# Editing a minibinder against a bacterial metal-responsive regulator

Our target was a bacterial heavy metal-responsive transcriptional regulator, or possibly one domain of it. The site was mostly helical, with short loops, and mixed charged side chains with aromatic and aliphatic ones.

Here is the target: MVEPAGSMSIGELARRAGVAVDTLRYYERLGLLEPAGRTKTGYRRFGPEAEERLGFIGRAKSLGFTLADVAELLRLRARPGAPCAAVREKAREQLAVVDQKLAELSRLRAAVAALVGACQGDRAVERCSILEALARPTLEPRGAEPAGTIVHEGESSWETVRAPVKSTATSRVSRRARRASKSV

And here is the starting minibinder, 70 residues long: SRREFERDAEEKIERRIALKENSSNEEFKEEFDELMEEYFDEFRKFDEEESLEIERKFMEKFEELEEKYQ

This is the structural model for those sequences.
């Protein structure tokens, strides 16, 4: 049996792409990846196109596209004459997601920066405005006065920042539990 | 949103695969491989309308397996 030139096993492809074999099987199930052929005994063989496609998938995922998005992008790329407008619309949808995350991170950054600016690092922790602010059930607007410092009262961090009180960084409380409690 | 649901589901599958790859427990790895085979076999047998139910079913099975070997 003659193997296709440049073909590789699923294990070799996984090693070269830096992903698990089960990930490649998952992508194959989703239609994102196809073997170039099989050996006489039925083992999958992958050509250089599979490696190129995994690179495409990886780069799209790094931009935040779902695998469903990637499947559609690959389908559009494979059709002669497909309108680039369809691809652009997918990218616009992802850009909106990214813009929302950026806004959330900006608000978080500003809230943390305000806490840092309100605290003198050379004080004892029992007088720390950062710990005091975090201990409150609800973060207050600029008008709330931390104990023991007037230098930081002029910092209008909450007024210049529209970040929500909650952190957009990974929460240890479980994202699923928080989503379940907010289920509509 | 649906996109957030899709992303969460994809991330969970990939994280579970990574958990198996990083495990030194051979029984866990064998049971995981068997469950993945069942998962792939179910998708070959059923149409698109049943895919969400199959996905949810196997997410629960993967969670049970992970708890068994905590």
């Amino acid at each position: 049996m003659v193997e296709p030139a440049g073909s590789m096993s699923i294990g070799e492809l996984a090693r070269r792409a830096g992903v698990a074999v089960d990930t490649l099987r998952y992508y194959e199930r989703l239609g994102l990846l196809e073997p170039a052929g099989r050996t006489k005994t039925g083992y999958r063989r992958f050509g250089p196109e599979a490696e190129e496609r995994l690179g495409f998938i990886g780069r799209a995922k790094s931009l935040g596209f779902t695998l469903a998005d990637v499947a559609e992008l690959l389908r559009l790329r494979a059709r002669p004459g497909a309108p680039c407008a369809a691809v652009r619309e997918k990218a616009r949808e992802q850009l909106a997601v990214v813009d929302q995350k950026l806004a959330e991170l900006s608000r978080l950054r500003a809230a943390v920066a305000a806490l840092v600016g309100a605290c003198q690092g050379d004080r004892a922790v029992e007088r720390c405005s950062i710990l005091e602010a975090l201990a409150r059930p609800t973060l207050e607007p600029r008008g709330a006065e931390p104990a023991g410092t007037i230098v930081h009262e002029g910092e209008s961090s909450w007024e210049t920042v529209r970040a929500p009180v909650k952190s957009t960084a990974t929460s240890r409380v479980s994202r699923r539990a928080r989503r379940a409690s907010k289920s509509v | 949103s649906r996109r957030e649901f899709e992303r969460d589901a994809e991330e969970k599958i990939e994280r579970r695969i990574a958990l198996k790859e990083n495990s030194s427990n051979e029984e866990f790895k064998e049971e995981f491989d068997e469950l993945m085979e069942e998962y792939f076999d179910e998708f070959r047998k059923f149409d698109e309308e049943e895919s969400l139910e199959i996905e949810r079913k196997f997410m629960e099975k993967f969670e049970e397996l992970e708890e068994k070997y905590q």

None of these binders was made or tested; every structure and every effect on binding was computed.

At the outset, the binder's first helix ran from the target's D69 and Q94, past the loop around T66, to D22. Its second helix lay against the target's R25, Y26 and R29. Each design was built from the best one so far, which I'll call the reference, and compared with it. Edits always name binder residues.

## K20H

When K20H was made in this binder, predicted binding to the target went down. The binder's K20 had formed a salt bridge with the target's D22, and with histidine there, the complex could no longer be placed reliably. Histidine is shorter and mostly neutral, so it was probably a poor partner for that carboxylate. The starting design remained the reference.

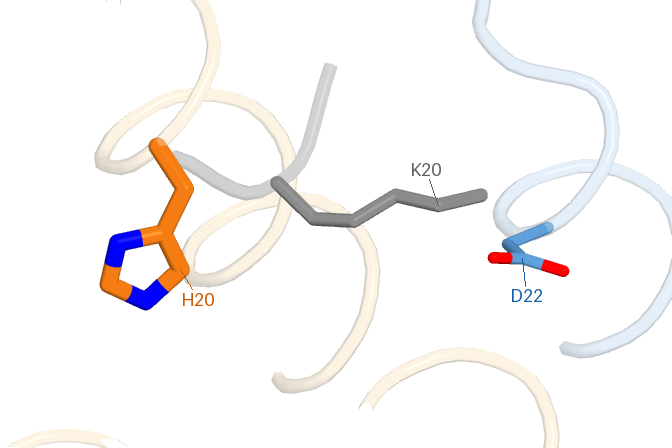
K20H beside the target's D22, with the variant laid onto the earlier pose; in the close-ups, old side chains are gray, new ones orange and target residues blue. These views use one predicted model apiece and draw its polar contacts as dashes; only those that persist from model to model count as bonds in the text.

## R3H and F32N

The variant with R3H and F32N was predicted to be less able to bind the target. The binder's R3 had made a salt bridge to the target's D69 and a hydrogen bond to Q94, while its F32 only grazed the target's D22. The variant had no dependable pose. Losing arginine's charge and reach seemed a likely cause, but the edits came together, and neither was kept.

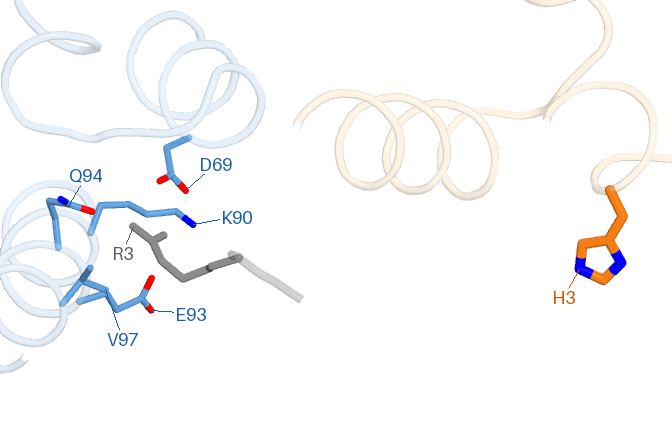
R3H, with the variant laid onto the earlier pose, near the target's D69, K90, E93, Q94 and V97.

## Y39L and F43M

Next came Y39L with F43M, which weakened predicted affinity. In the binder's second helix, Y39 had brushed the target's Y26 and R29, and F43 had rested against R29. With both rings gone, the pose became uncertain. Flat rings can lie well against tyrosine and arginine, so that surface may have been missed, though we can't say which edit mattered. The reference stayed as it was.

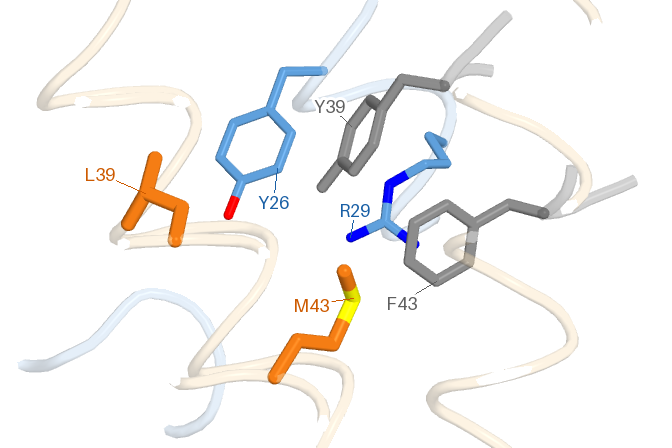
F43M and Y39L, with the variant laid onto the earlier pose, by the target's Y26 and R29.

## E6D, K12R and I17M

For this binder, E6D, K12R and I17M together were computed to hinder binding. The binder's E6 had lightly touched the target's T66 and A68, its K12 had no lasting contact, and its I17 sat against the target's D22. No clear pose emerged. Flexible methionine may have fitted less well than branched isoleucine, but these modest contacts did not settle the cause. All three edits were dropped.

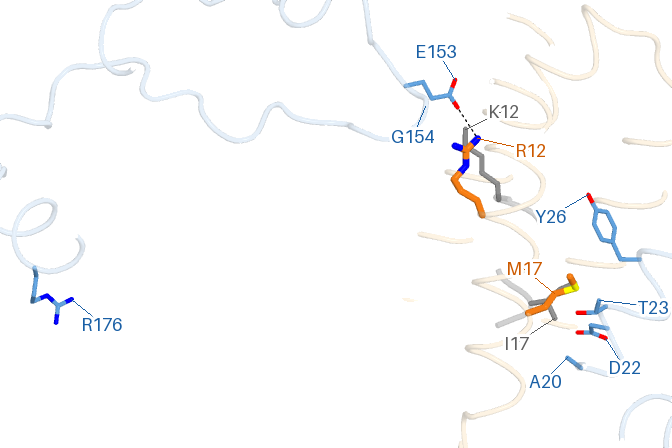
I17M and K12R, drawn with the target's A20, D22, T23, Y26, E153, G154 and R176.

## I13S and I17L

The modelled interaction between the target and the variant carrying I13S and I17L suffered. The binder's I13 had leaned on the target's Y26 and, one helical turn along, its I17 had met the target's D22. Neither contact could be assessed in the variant, whose placement was unreliable. Small, polar serine would cover little of a tyrosine ring, although leucine's different branching could also have contributed. Both isoleucines stayed.

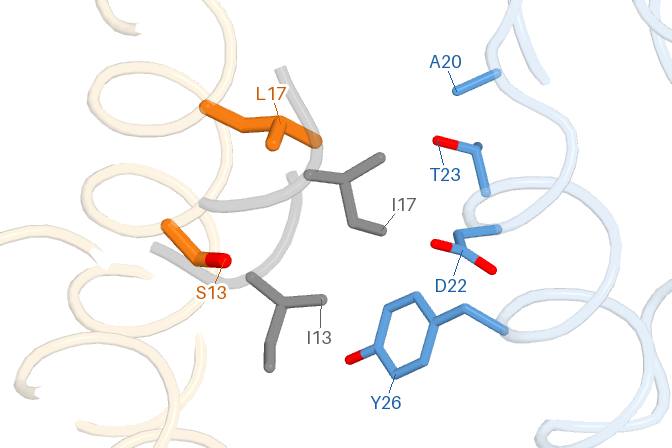
I17L and I13S, with the variant laid onto the earlier pose, alongside the target's A20, D22, T23 and Y26.

## E55M

When E55M was made, predicted binding went up. The binder's E55, in its third helix, had only skimmed the target's R29, and M55 made no persistent target contact at all. The binder did adopt a different pose, but the contacts at this position don't explain the gain. One possibility is that methionine altered how the binder's own helices fitted together. This design became the reference.

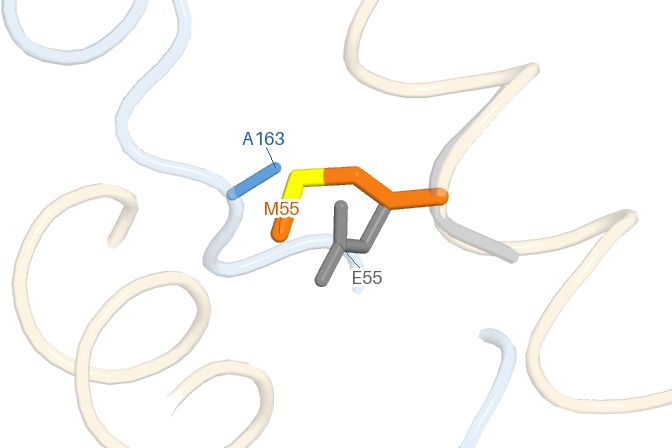
E55M, with the old binder laid onto the new pose and the target's A163 drawn.

## E10I and F40D

The variant with E10I and F40D was predicted to be far less able to bind the target. The binder's E10 had nestled against the target's T66 and L67 and hydrogen-bonded to the L67 backbone. The binder's F40 had covered the target's Y26, R29 and L30.

The variant had no trustworthy pose, and either edit could account for that. Isoleucine's side chain cannot accept a hydrogen bond, and aspartate puts a charge against a largely nonpolar patch, even with an arginine nearby. Neither was carried forward.

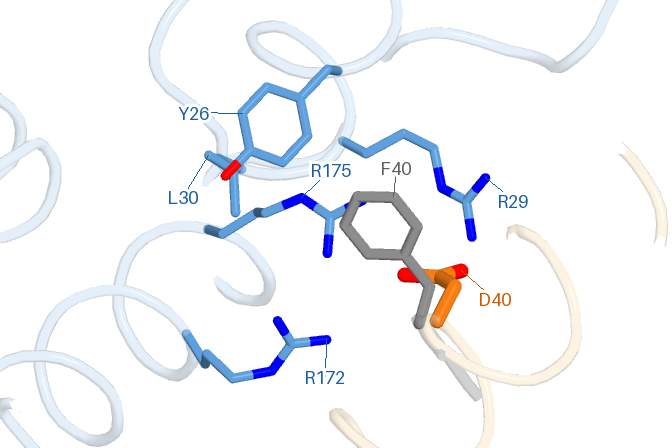
F40D, with the variant laid onto the earlier pose, among the target's Y26, R29, L30, R172 and R175.

## E21W and R56N

Now take E21W with R56N, which sharply weakened predicted affinity. The binder's E21 had lain against the target's A20 and V21, hydrogen-bonding to the backbone of V21 and D22 despite sitting near the like charge of D22. The binder's R56 had no regular target contact. The variant could not be positioned with confidence. Bulky tryptophan could not accept those backbone bonds, which plausibly outweighed any relief from repulsion, though R56N may have affected the binder itself. Both were set aside.

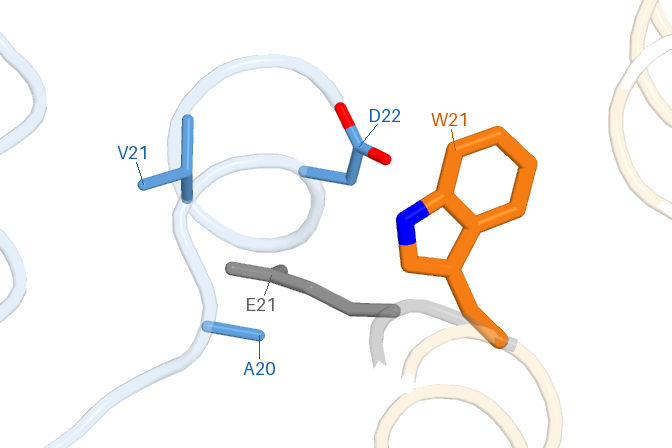
E21W, with the variant laid onto the earlier pose, next to the target's A20, V21 and D22.

## R3M

For this binder, R3M was predicted to hinder binding. In the reference, the binder's R3 formed salt bridges with the target's D69 and E93 and a hydrogen bond with Q94. Methionine left the pose unresolved. Because this edit came alone, it gave a cleaner lesson than R3H: a long side chain was apparently not enough without the charged, hydrogen-bonding tip. Arginine stayed.

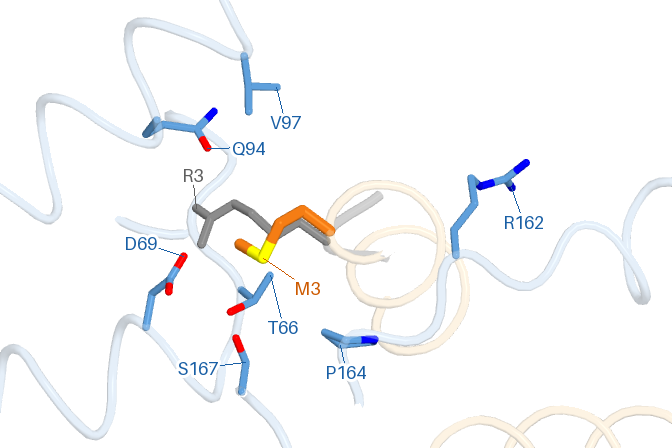
R3M, with the variant laid onto the earlier pose, shown with the target's T66, D69, Q94, V97, R162, P164 and S167.

## E48Q and E63F

The computed interaction between the target and the variant with E48Q and E63F suffered badly. Both glutamates sat in the binder's third helix, neither in steady contact with the target, yet the variant lacked a credible pose. The contacts offer no explanation; removing charges and adding an aromatic ring might have disturbed the binder itself. The reference did not change.

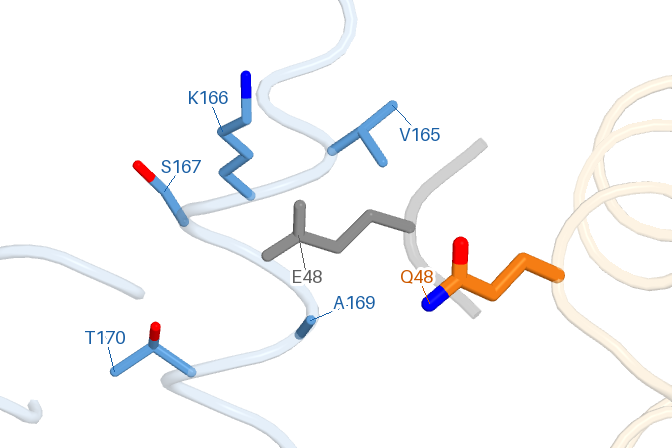
E48Q, with the variant laid onto the earlier pose, near the target's V165, K166, S167, A169 and T170.

## R7H and F40L

When R7H and F40L were made together, predicted binding went up. The binder's R7 had rested on the target's G64; H7 kept that contact and added a hydrogen bond to the backbone of the target's K61. The binder's L40 still met the target's Y26 and R29, though no longer L30.

The pose shifted, bringing salt bridges from the binder's E11 to the target's K61 and from the binder's D41 to the target's R29. The binder's E14 also came against the target's T23. Smaller side chains may have let the helices settle into these pairings, but neither edit can take the credit alone. Both entered the reference.

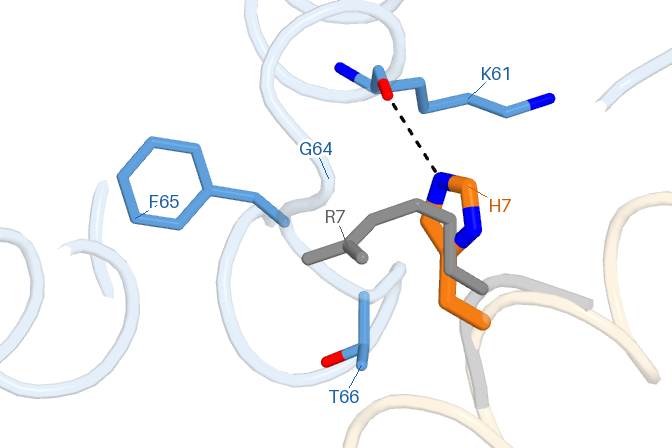
R7H, with the old binder laid onto the new pose, at the target's K61, G64, F65 and T66.

## E4V and R44V

The variant with E4V and R44V was predicted to be better able to bind the target. The binder's E4 had touched the target's V97 and formed a salt bridge with K101. V4 gave up the bridge and kept a nonpolar contact with V97. The binder's R44 had sat close to the target's R29, positive against positive, whereas V44 just grazed the target's L30.

The pose moved again. Relief of that repulsion, a better match between the valines, or both could have outweighed the lost bridge. This design became the reference.

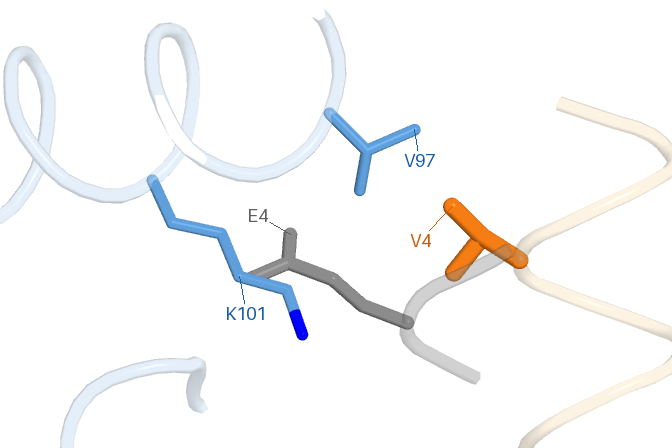
E4V beside the target's V97 and K101.

## E6L, R15E and F43Y

Then came E6L, R15E and F43Y, which together improved predicted affinity. The binder's E6 had contacted the target's T66 and R172, while L6 only brushed T66. The binder's F43 had also lain against R172, while Y43 lightly touched the target's L30. Binder position 15 made no sustained contact before or after.

The new contacts appeared elsewhere. As the pose shifted, the binder's Y39 settled against the target's Y26 and hydrogen-bonded to it, and the binder's L40 reached the target's L30. The benefit may therefore have come from reseating the second helix. All three edits were carried forward, their separate effects unknown.

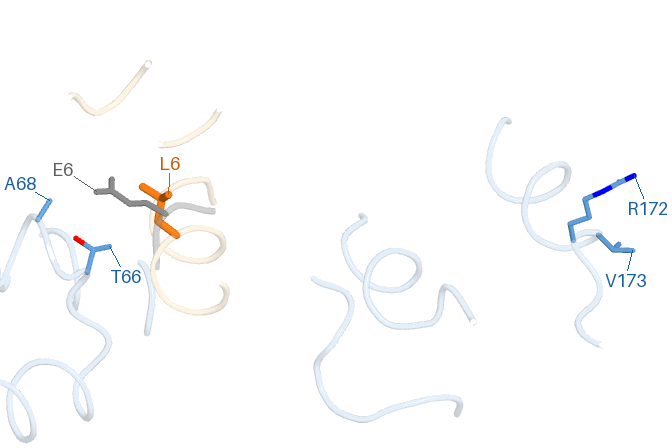
E6L with the target's T66, A68, R172 and V173.

## R3K and M55L

For this binder, R3K with M55L was computed to hinder binding. The binder's R3 had bridged to the target's D69 and E93, despite the nearby positive K90. K3 kept D69 and lay against V97, but lost E93, perhaps because lysine's small tip spans less than arginine's. Binder position 55 stayed out of steady contact.

In the shifted pose, the binder's Y43 gained contact with the target's L30, but its L40 lost that residue and its V4 lost the target's V97. Neither edit was kept.

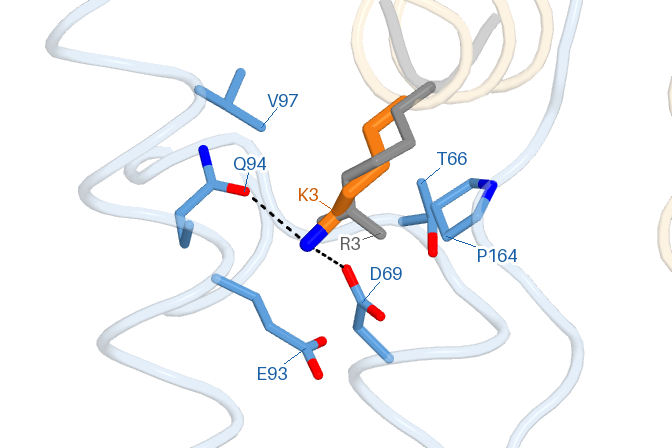
R3K, with the old binder laid onto the new pose, near the target's T66, D69, E93, Q94, V97 and P164.

## V44R and M55L

The modelled interaction between the target and the variant with V44R and M55L suffered. The binder's V44 had skimmed the target's R29 and L30; the restored arginine made no stable contact, and neither did methionine or leucine at binder position 55.

The pose shifted with the same exchanges as before: the binder's Y43 gained the target's L30, its L40 lost L30, and its V4 lost the target's V97. That repetition suggests the shared M55L was involved, though it was never tried alone. The reference stood.

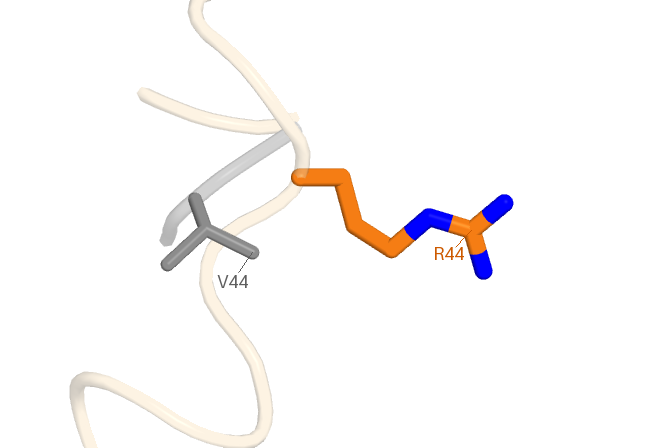
V44R, with the old binder laid onto the new pose and no target residue close enough to draw.

## What this target wants from a binder

The best design overall was the reference formed by adding E6L, R15E and F43Y, which also carried E55M, R7H, F40L, E4V and R44V. Its predicted binding was far better than the start's, and its interface was modelled with confidence.

Here is its sequence: SRRVFLHDAEEKIEERIALKENSSNEEFKEEFDELMEEYLDEYVKFDEEESLEIMRKFMEKFEELEEKYQ

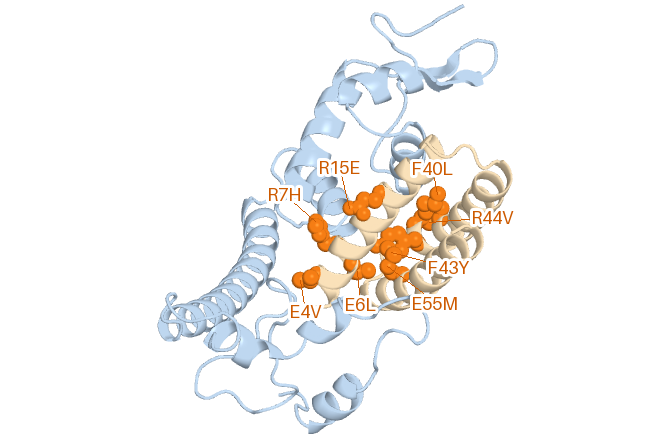
The whole final complex, with the target pale blue, the binder pale orange and side chains that differ from the start as orange spheres.

Along the binder's first helix, the predictions favored positive charges at the ends: R3 for the target's D69 and E93, and K20 for its D22. They favored hydrogen bonds to the target's backbone, from the binder's H7 to K61, E10 to L67, and E21 to V21 and D22. The binder's acidic E11 and E14 paired with the target's K61, and E14 also bonded to Y27. Nonpolar support came from the binder's V4, against the target's V97 and K101, and from its I13 and I17, against Y26.

From the second helix onward, the favored design covered the target's Y26 and L30 with nonpolar or aromatic side chains at binder positions 36, 39, 40 and 46. It met the target's R29 with the acids E37 and D41.

The predictions argued most directly against R3M and K20H. Paired edits also cautioned against losing the backbone-binding glutamates, placing aspartate at binder position 40, or returning arginine to position 44. Finally, they favored methionine at binder position 55 and both glutamates at 48 and 63, a reminder that residues without steady target contacts can still change predicted binding.